Scientist: How does an antibody grip a surface that mixes acidic and basic side chains with small residues and exposed backbone? That is the problem at this site on a DUF3426 domain-containing protein from unclassified Nitrososphaerota.

The target sequence is: MPECAVELEGGEGAEVRGRVSVGYGGRYDGVSISAQVTGSNSLVSFESCNGRPAGGAKSRLFVPSGEMRDGVAEFVARVEPPVGGPHEIRVRAAIIEQHKEVESDTVFASRG

The starting antibody Fv is: VH: EVKLVESGGDLVKPGGSLKLSCAASGFTFSDYYMSWVRQTPDKRLEWVATINANGGDTYYPDSVKGRFTISRDNAKNTLYLQIDSLKSEDTAIYFCARNYLPRVMGYWGQGTSVTVSS VL: DIVMTQSPATLSVTPGDRVSLSCRASQTIRTSLHWYQQKSHESPRLLIKFASKLASGIPSRFSGSGSGSDFTLSINSVEPEDVGVYYCQNGFEYPLTFGGGTKLEIK

Predicted starting complex, target first:
Amino acid sequence: MPECAVELEGGEGAEVRGRVSVGYGGRYDGVSISAQVTGSNSLVSFESCNGRPAGGAKSRLFVPSGEMRDGVAEFVARVEPPVGGPHEIRVRAAIIEQHKEVESDTVFASRG
Amino acid sequence: EVKLVESGGDLVKPGGSLKLSCAASGFTFSDYYMSWVRQTPDKRLEWVATINANGGDTYYPDSVKGRFTISRDNAKNTLYLQIDSLKSEDTAIYFCARNYLPRVMGYWGQGTSVTVSS
Amino acid sequence: DIVMTQSPATLSVTPGDRVSLSCRASQTIRTSLHWYQQKSHESPRLLIKFASKLASGIPSRFSGSGSGSDFTLSINSVEPEDVGVYYCQNGFEYPLTFGGGTKLEIK
Repeated sequence: MPECAVELEGGEGAEVRGRVSVGYGGRYDGVSISAQVTGSNSLVSFESCNGRPAGGAKSRLFVPSGEMRDGVAEFVARVEPPVGGPHEIRVRAAIIEQHKEVESDTVFASRG
Repeated sequence: EVKLVESGGDLVKPGGSLKLSCAASGFTFSDYYMSWVRQTPDKRLEWVATINANGGDTYYPDSVKGRFTISRDNAKNTLYLQIDSLKSEDTAIYFCARNYLPRVMGYWGQGTSVTVSS
Repeated sequence: DIVMTQSPATLSVTPGDRVSLSCRASQTIRTSLHWYQQKSHESPRLLIKFASKLASGIPSRFSGSGSGSDFTLSINSVEPEDVGVYYCQNGFEYPLTFGGGTKLEIK
């Protein structure tokens, strides 16, 4: 089974940039990207994906397979409100096929 | 058992052409991106082409762009590399690779040898 | 183009040694760094993907670390079958580029 992978830009501040890659060439609905902050009540708000506005989606963004570029979704998000102290950002992406997750990946980033 | 078997490597003169083939078996070929990577006599590796699963998108470095053409026939489970206007620096072992992700070569064939010499 | 620089060029070790191989990228590639192993007379095989994730079937004595531009492949107890050349690869953006390799030998 081809894979799903998440990468986060090493970063600072409230900005969260990442890339989701999917190696699957068959039909799938899209990719679900979820992001959560631990150590704070702040939420992750998705600003854009592949240069398209994401509508400020909170904690979860769905990227239809037709919006993937070469199997890739490049997203920009923001922690709102910003967190001043230590916290962790958990990002998970999952390939959705026929309304079910078939492969997923999770990464963590430490901030503060 | 996953198998990738390259063929078509030969000794050719500068300016010549070759078509390399890679026969795939043991997996659903049409689900995967595929790549060609070459290893020059000094043992350096150089990526030379990638093709997506349906064959609609292809990618090349500038060093081979315009001279190399990657293609696939999903009905025959075969990947191809047409190499034209051959130069001495194209001398290498050419590997066929199955990509787990578009930019990760997960499984490699045994290679086929191309020598460009006057 | 992203230039990948590996050091040392050759590393001579005794079985059981812990070793580390270095790979540096000319610009940030986040964690899109992949490692391949090529034994004598064999094709390369994927060893580690995304800096730290072991590929299927790779022994746990191998590990990887790093992000941004500096990466390390570690073998915590070298075995004789680990002899070969290790390559790192930029997977962040096209063109995909490889380091020059580190040859691992037994003394």

Colleague: The site spans strands and loops, with target Glu3, Glu7 and Asp70 supplying negative charge and Arg19 positive charge. Numbering runs sequentially along each chain. All structures and outcomes here are computed predictions, and real binding may differ.

Scientist: What comes of the first round, light-chain phenylalanine 92 to tyrosine?

Colleague: Predicted binding is reduced. Phe92 rests against target Arg19 and hydrogen-bonds to it through the backbone. Tyrosine adds only a hydroxyl, but the variant has no reliable pose to show why that hurts.

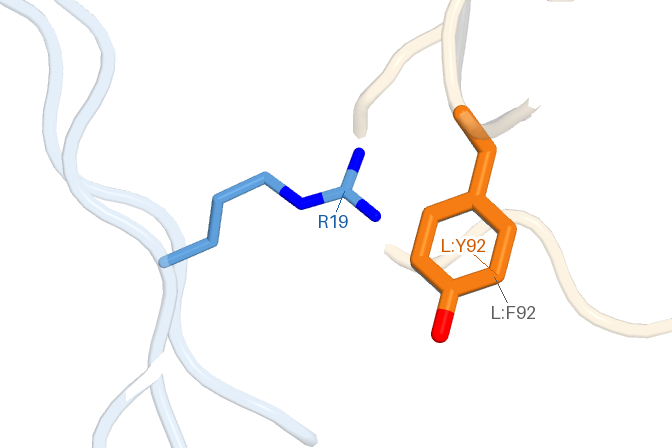
Light-chain phenylalanine 92 to tyrosine beside target Arg19, with the old side chain gray, the new one orange and target residues blue. Only one of the repeated predictions is pictured each time, with dashes for its possible hydrogen bonds; the description keeps to bonds found in a majority of the models.

Scientist: How about heavy-chain asparagine 52 to serine and leucine 101 to glycine, with light-chain tyrosine 94 to arginine?

Colleague: Together they reduce predicted binding. Asn52 has no stable target contact, but Leu101 lies against target Glu3, Ser21 and Val22, and Tyr94 hydrogen-bonds to target Asp70. The variant's placement is uncertain, and this round cannot apportion blame.

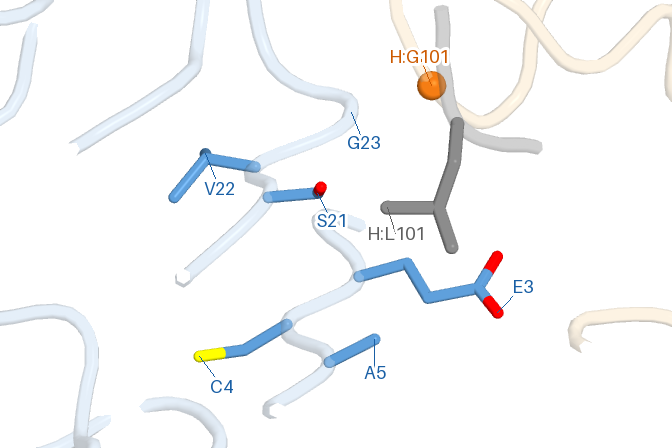
Heavy-chain leucine 101 to glycine, with target Glu3 to Ala5 and Ser21 to Gly23.

Scientist: And heavy-chain leucine 101 to glycine alone?

Colleague: Predicted binding is again reduced, so the starting design remains the current lead. No dependable pose emerges, but glycine probably leaves a gap against the target's strands and loosens CDR-H3, the third heavy-chain binding loop.

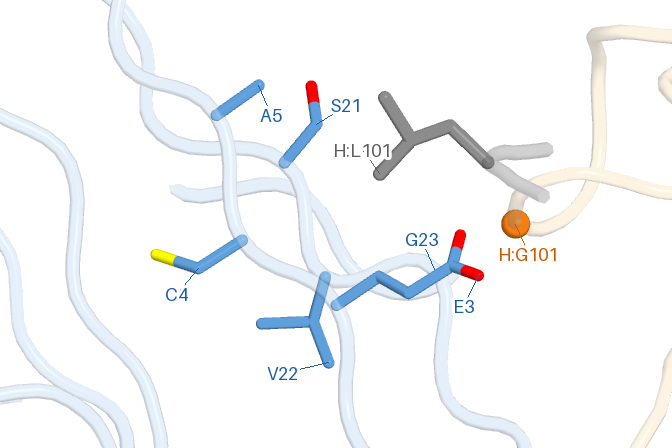
Heavy-chain leucine 101 to glycine near target Glu3, Ser21 and Val22.

Scientist: What about heavy-chain tyrosine 33 to asparagine, in CDR-H1?

Colleague: It improves predicted binding and becomes the current lead. Tyr33 leans on target Asp70, whereas Asn33 only grazes it, and heavy-chain Pro102 gains contact with target Gly71. The smaller side chain may let the neighbouring loop settle closer.

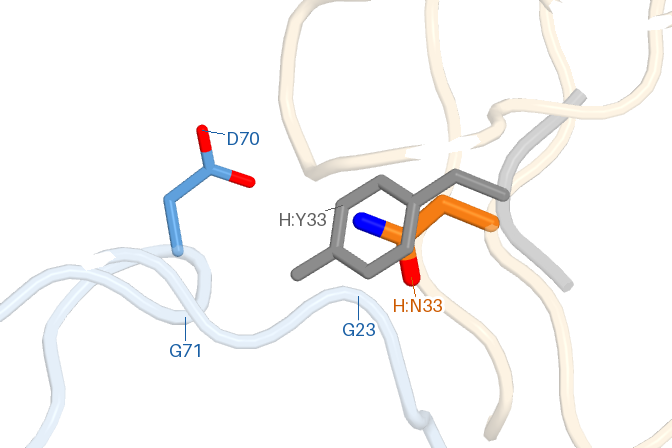
Heavy-chain tyrosine 33 to asparagine, with target Gly23, Asp70 and Gly71.

Scientist: Next come heavy-chain serine 30 to leucine, aspartate 31 to glycine and asparagine 33 to isoleucine.

Colleague: Predicted binding is sharply reduced, and the Asn33 design stays. In it, Ser30 and Asn33 hardly reach the target, while Asp31 shares a backbone hydrogen bond with target Gly25. A more flexible loop could disturb that bond, but the mutations are untested separately and the pose is unresolved.

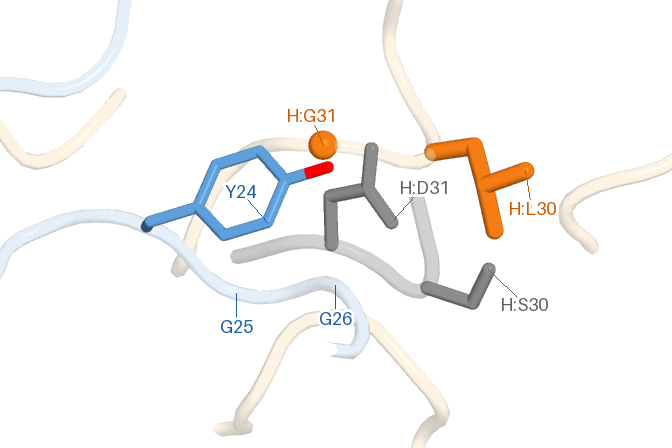
Heavy-chain aspartate 31 to glycine and serine 30 to leucine, with target Tyr24, Gly25 and Gly26.

Scientist: What follows from heavy-chain tyrosine 100 to arginine and leucine 101 to phenylalanine, plus light-chain arginine 30 to tyrosine?

Colleague: Predicted binding is greatly improved, and all three enter the current lead. Where Tyr100 rests on target Glu3, Arg100 forms a salt bridge with it. Phe101 keeps leucine's contacts and extends to target Cys4, Ala5 and Gly23.

Light-chain Tyr30 gives up arginine's salt bridges to target Glu9 and Glu74, but removes a positive charge near target Arg19 and lies along Glu7 to Glu9, Gly18 and Arg19. Heavy-chain Ala53, Tyr59 and Pro102 lose some packing. Charge matching and broader coverage plausibly outweigh the losses, though the credit belongs to the set.

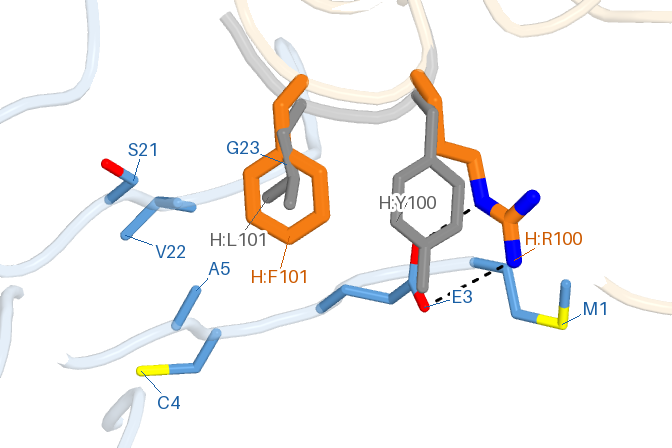
Heavy-chain leucine 101 to phenylalanine and tyrosine 100 to arginine, with target Met1, Glu3 to Ala5 and Ser21 to Gly23.

Scientist: Suppose we now change heavy-chain asparagine 33 back to tyrosine?

Colleague: Predicted binding is much improved, making this the current lead. Asn33 just brushes target Asp70, while the ring now settles on target Gly25, whose backbone is unshielded by any side chain. Heavy-chain Ala53 and Tyr59 regain their packing, and Arg100 hydrogen-bonds to the backbone of target Met1. Since asparagine is favored earlier, the preference here seems to depend on the surrounding residues.

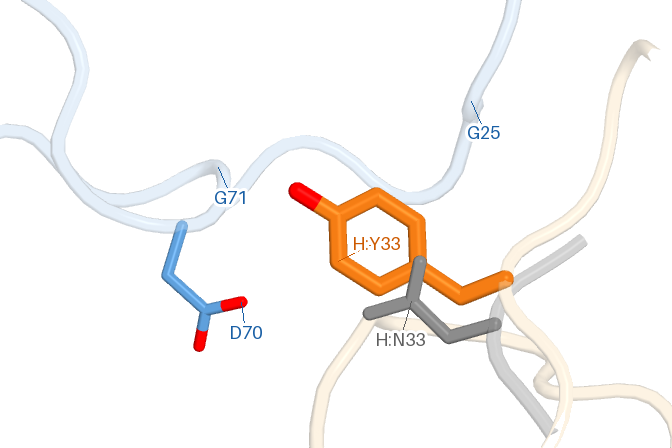
Heavy-chain asparagine 33 to tyrosine, with target Gly25, Asp70 and Gly71.

Scientist: How does heavy-chain phenylalanine 101 to histidine fare?

Colleague: Predicted binding is strongly reduced. Histidine hydrogen-bonds to target Ser21 and still touches Glu3, but loses Cys4, Ala5, Val22 and Gly23. Heavy-chain Asp31 and Tyr33 also leave target Gly25. New hydrogen bonds near the target's N-terminus apparently cannot replace a broad nonpolar ring.

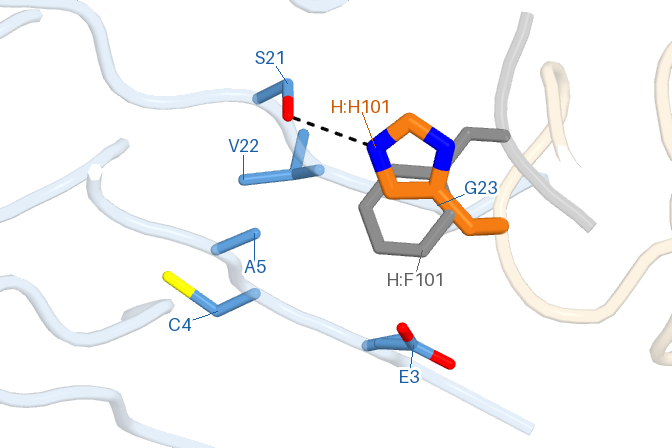
Heavy-chain phenylalanine 101 to histidine, with target Glu3 to Ala5 and Ser21 to Gly23.

Scientist: And heavy-chain phenylalanine 101 to lysine and arginine 103 to asparagine, with light-chain phenylalanine 50 to leucine?

Colleague: The combination greatly reduces predicted binding, with no trustworthy pose. It replaces the ring at 101 with a charge, removes Arg103's salt bridge to target Asp70, and takes Phe50's ring off target Ala5, Glu7 and Ser21. Any of these could matter.

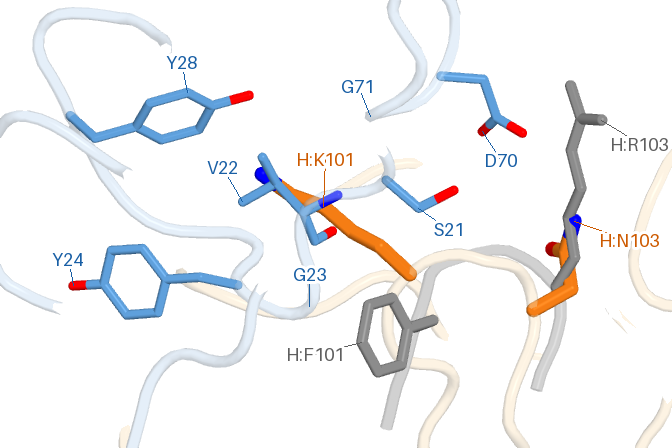
Heavy-chain phenylalanine 101 to lysine and arginine 103 to asparagine, laid onto the earlier design's pose, near target Ser21 to Tyr24, Asp70 and Gly71.

Scientist: What does light-chain serine 32 to isoleucine do in CDR-L1?

Colleague: It leaves predicted binding much reduced. Ser32 hydrogen-bonds to target Glu7, whereas isoleucine has no hydroxyl and sits against target Arg19. Light-chain Lys53 picks up Glu7, but Tyr30 loses Glu7 and Gly18. The spot seems to suit a small polar residue.

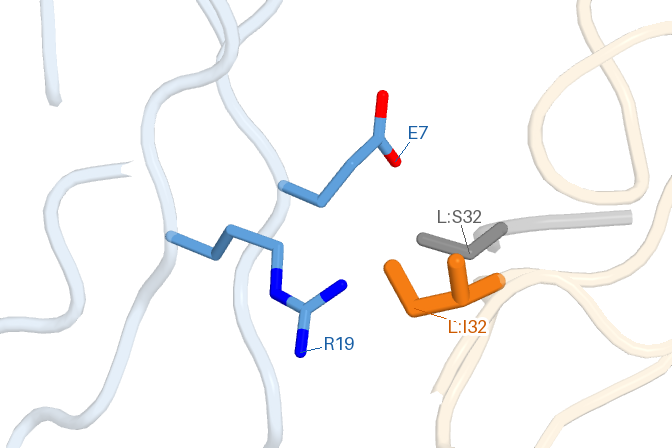
Light-chain serine 32 to isoleucine, with target Glu7 and Arg19.

Scientist: And light-chain tyrosine 30 to phenylalanine?

Colleague: Predicted binding is essentially unchanged, so the current lead keeps tyrosine. Phenylalanine covers the same surface and adds target Leu8 and Arg17, while heavy-chain Arg100 gains contacts too. The ring appears to matter more than the hydroxyl.

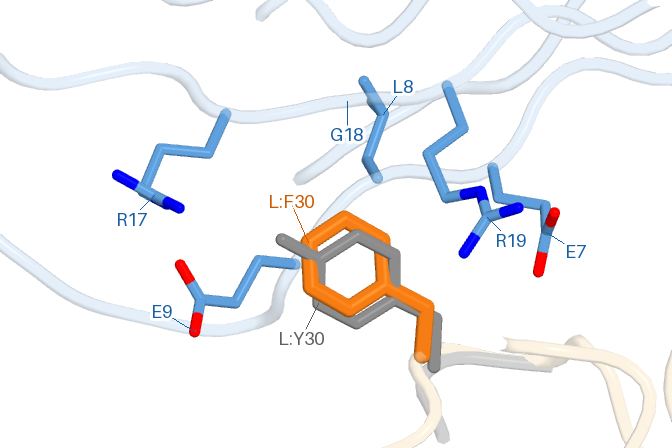
Light-chain tyrosine 30 to phenylalanine, with target Glu7 to Glu9 and Arg17 to Arg19.

Scientist: What happens with light-chain phenylalanine 92 to threonine?

Colleague: Predicted binding is heavily reduced. Threonine keeps the backbone bond to target Arg19 but trades ring packing for another hydrogen bond, and light-chain Tyr30 slips off target Glu7 and Gly18. With tyrosine also disfavored earlier, a wholly nonpolar ring seems to suit this position.

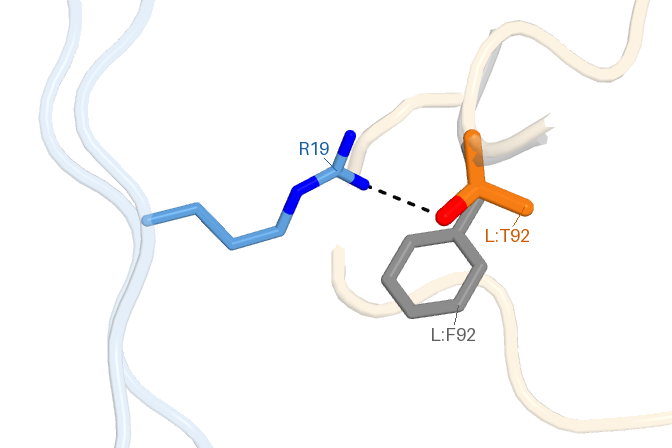
Light-chain phenylalanine 92 to threonine beside target Arg19.

Scientist: How about heavy-chain arginine 100 to alanine?

Colleague: That greatly reduces predicted binding. Arg100 pairs with target Glu3 and hydrogen-bonds to the backbone of Met1 and Gly23, while alanine merely skims Gly23. Heavy-chain Tyr59 and light-chain Tyr30 lose packing too, suggesting that arginine helps seat both chains.

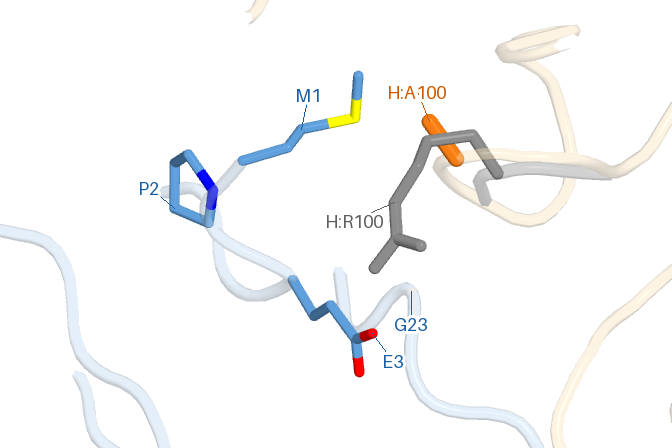
Heavy-chain arginine 100 to alanine, with target Met1, Pro2, Glu3 and Gly23.

Scientist: Take heavy-chain phenylalanine 101 to valine, with light-chain tyrosine 30 to phenylalanine and phenylalanine 50 to aspartate.

Colleague: Predicted binding is severely reduced, and the pose is unclear. Phe30 is tolerated alone, so suspicion falls on the other two. Valine likely covers less of the target's strands, and Asp50 would put negative charge near target Glu7.

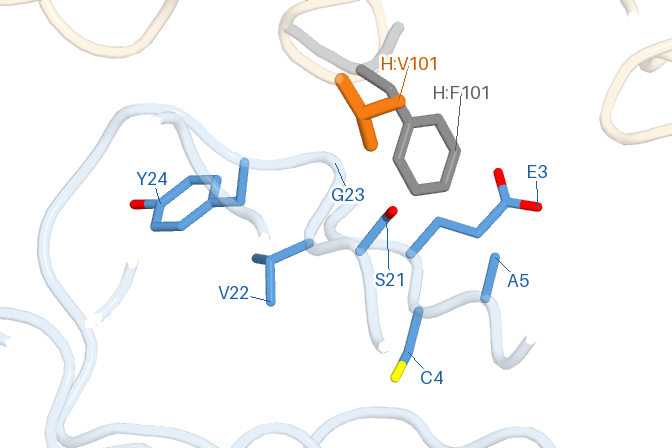
Heavy-chain phenylalanine 101 to valine, laid onto the earlier design's pose, with target Glu3 to Ala5 and Ser21 to Tyr24.

Scientist: And heavy-chain proline 102 to lysine?

Colleague: Predicted binding is steeply reduced. Pro102 nestles against target Asp70, which a lysine might seem to suit, but the variant yields no credible pose. Proline's rigidity may hold CDR-H3 in shape.

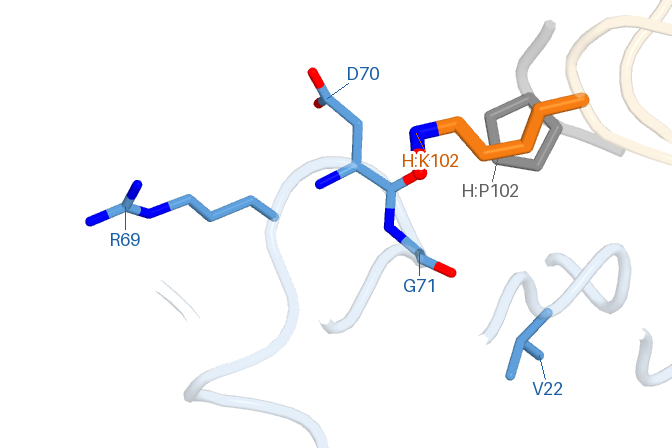
Heavy-chain proline 102 to lysine, with target Val22, Arg69, Asp70 and Gly71.

Scientist: Which design comes out best overall?

Colleague: The one from round seven, with a confidently modelled interface and predicted binding greatly improved over the start. It carries heavy-chain Arg100 and Phe101 and light-chain Tyr30, with heavy-chain Tyr33 restored.

Its sequence is: VH: EVKLVESGGDLVKPGGSLKLSCAASGFTFSDYYMSWVRQTPDKRLEWVATINANGGDTYYPDSVKGRFTISRDNAKNTLYLQIDSLKSEDTAIYFCARNRFPRVMGYWGQGTSVTVSS VL: DIVMTQSPATLSVTPGDRVSLSCRASQTIYTSLHWYQQKSHESPRLLIKFASKLASGIPSRFSGSGSGSDFTLSINSVEPEDVGVYYCQNGFEYPLTFGGGTKLEIK

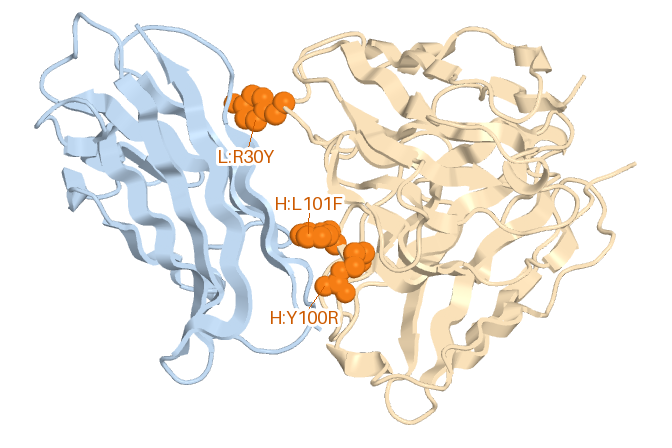
The final complex, with the target pale blue, the binder pale orange and side chains that differ from the start as orange spheres.

Scientist: So what does this target want from a binder?

Colleague: In the heavy chain, the predictions favor arginine at 100 for target Glu3 and nearby backbone, a broad nonpolar ring at 101 across the strands, and proline at 102. In that setting, they prefer tyrosine at 33 over target Gly25.

In the light chain, they favor either tyrosine or phenylalanine at 30, a small hydrogen-bonding residue at 32 for target Glu7, and phenylalanine at 92 against target Arg19. Heavy-chain Asp31 and Arg103 and light-chain Phe50 and Tyr94 also make contacts, though none is tested alone.

The predictions argue against shortening heavy-chain Arg100, replacing Pro102, putting hydrophobic bulk at light-chain 32, or exchanging the rings at heavy-chain 101 and light-chain 92 for smaller or more polar side chains, even when a new hydrogen bond results.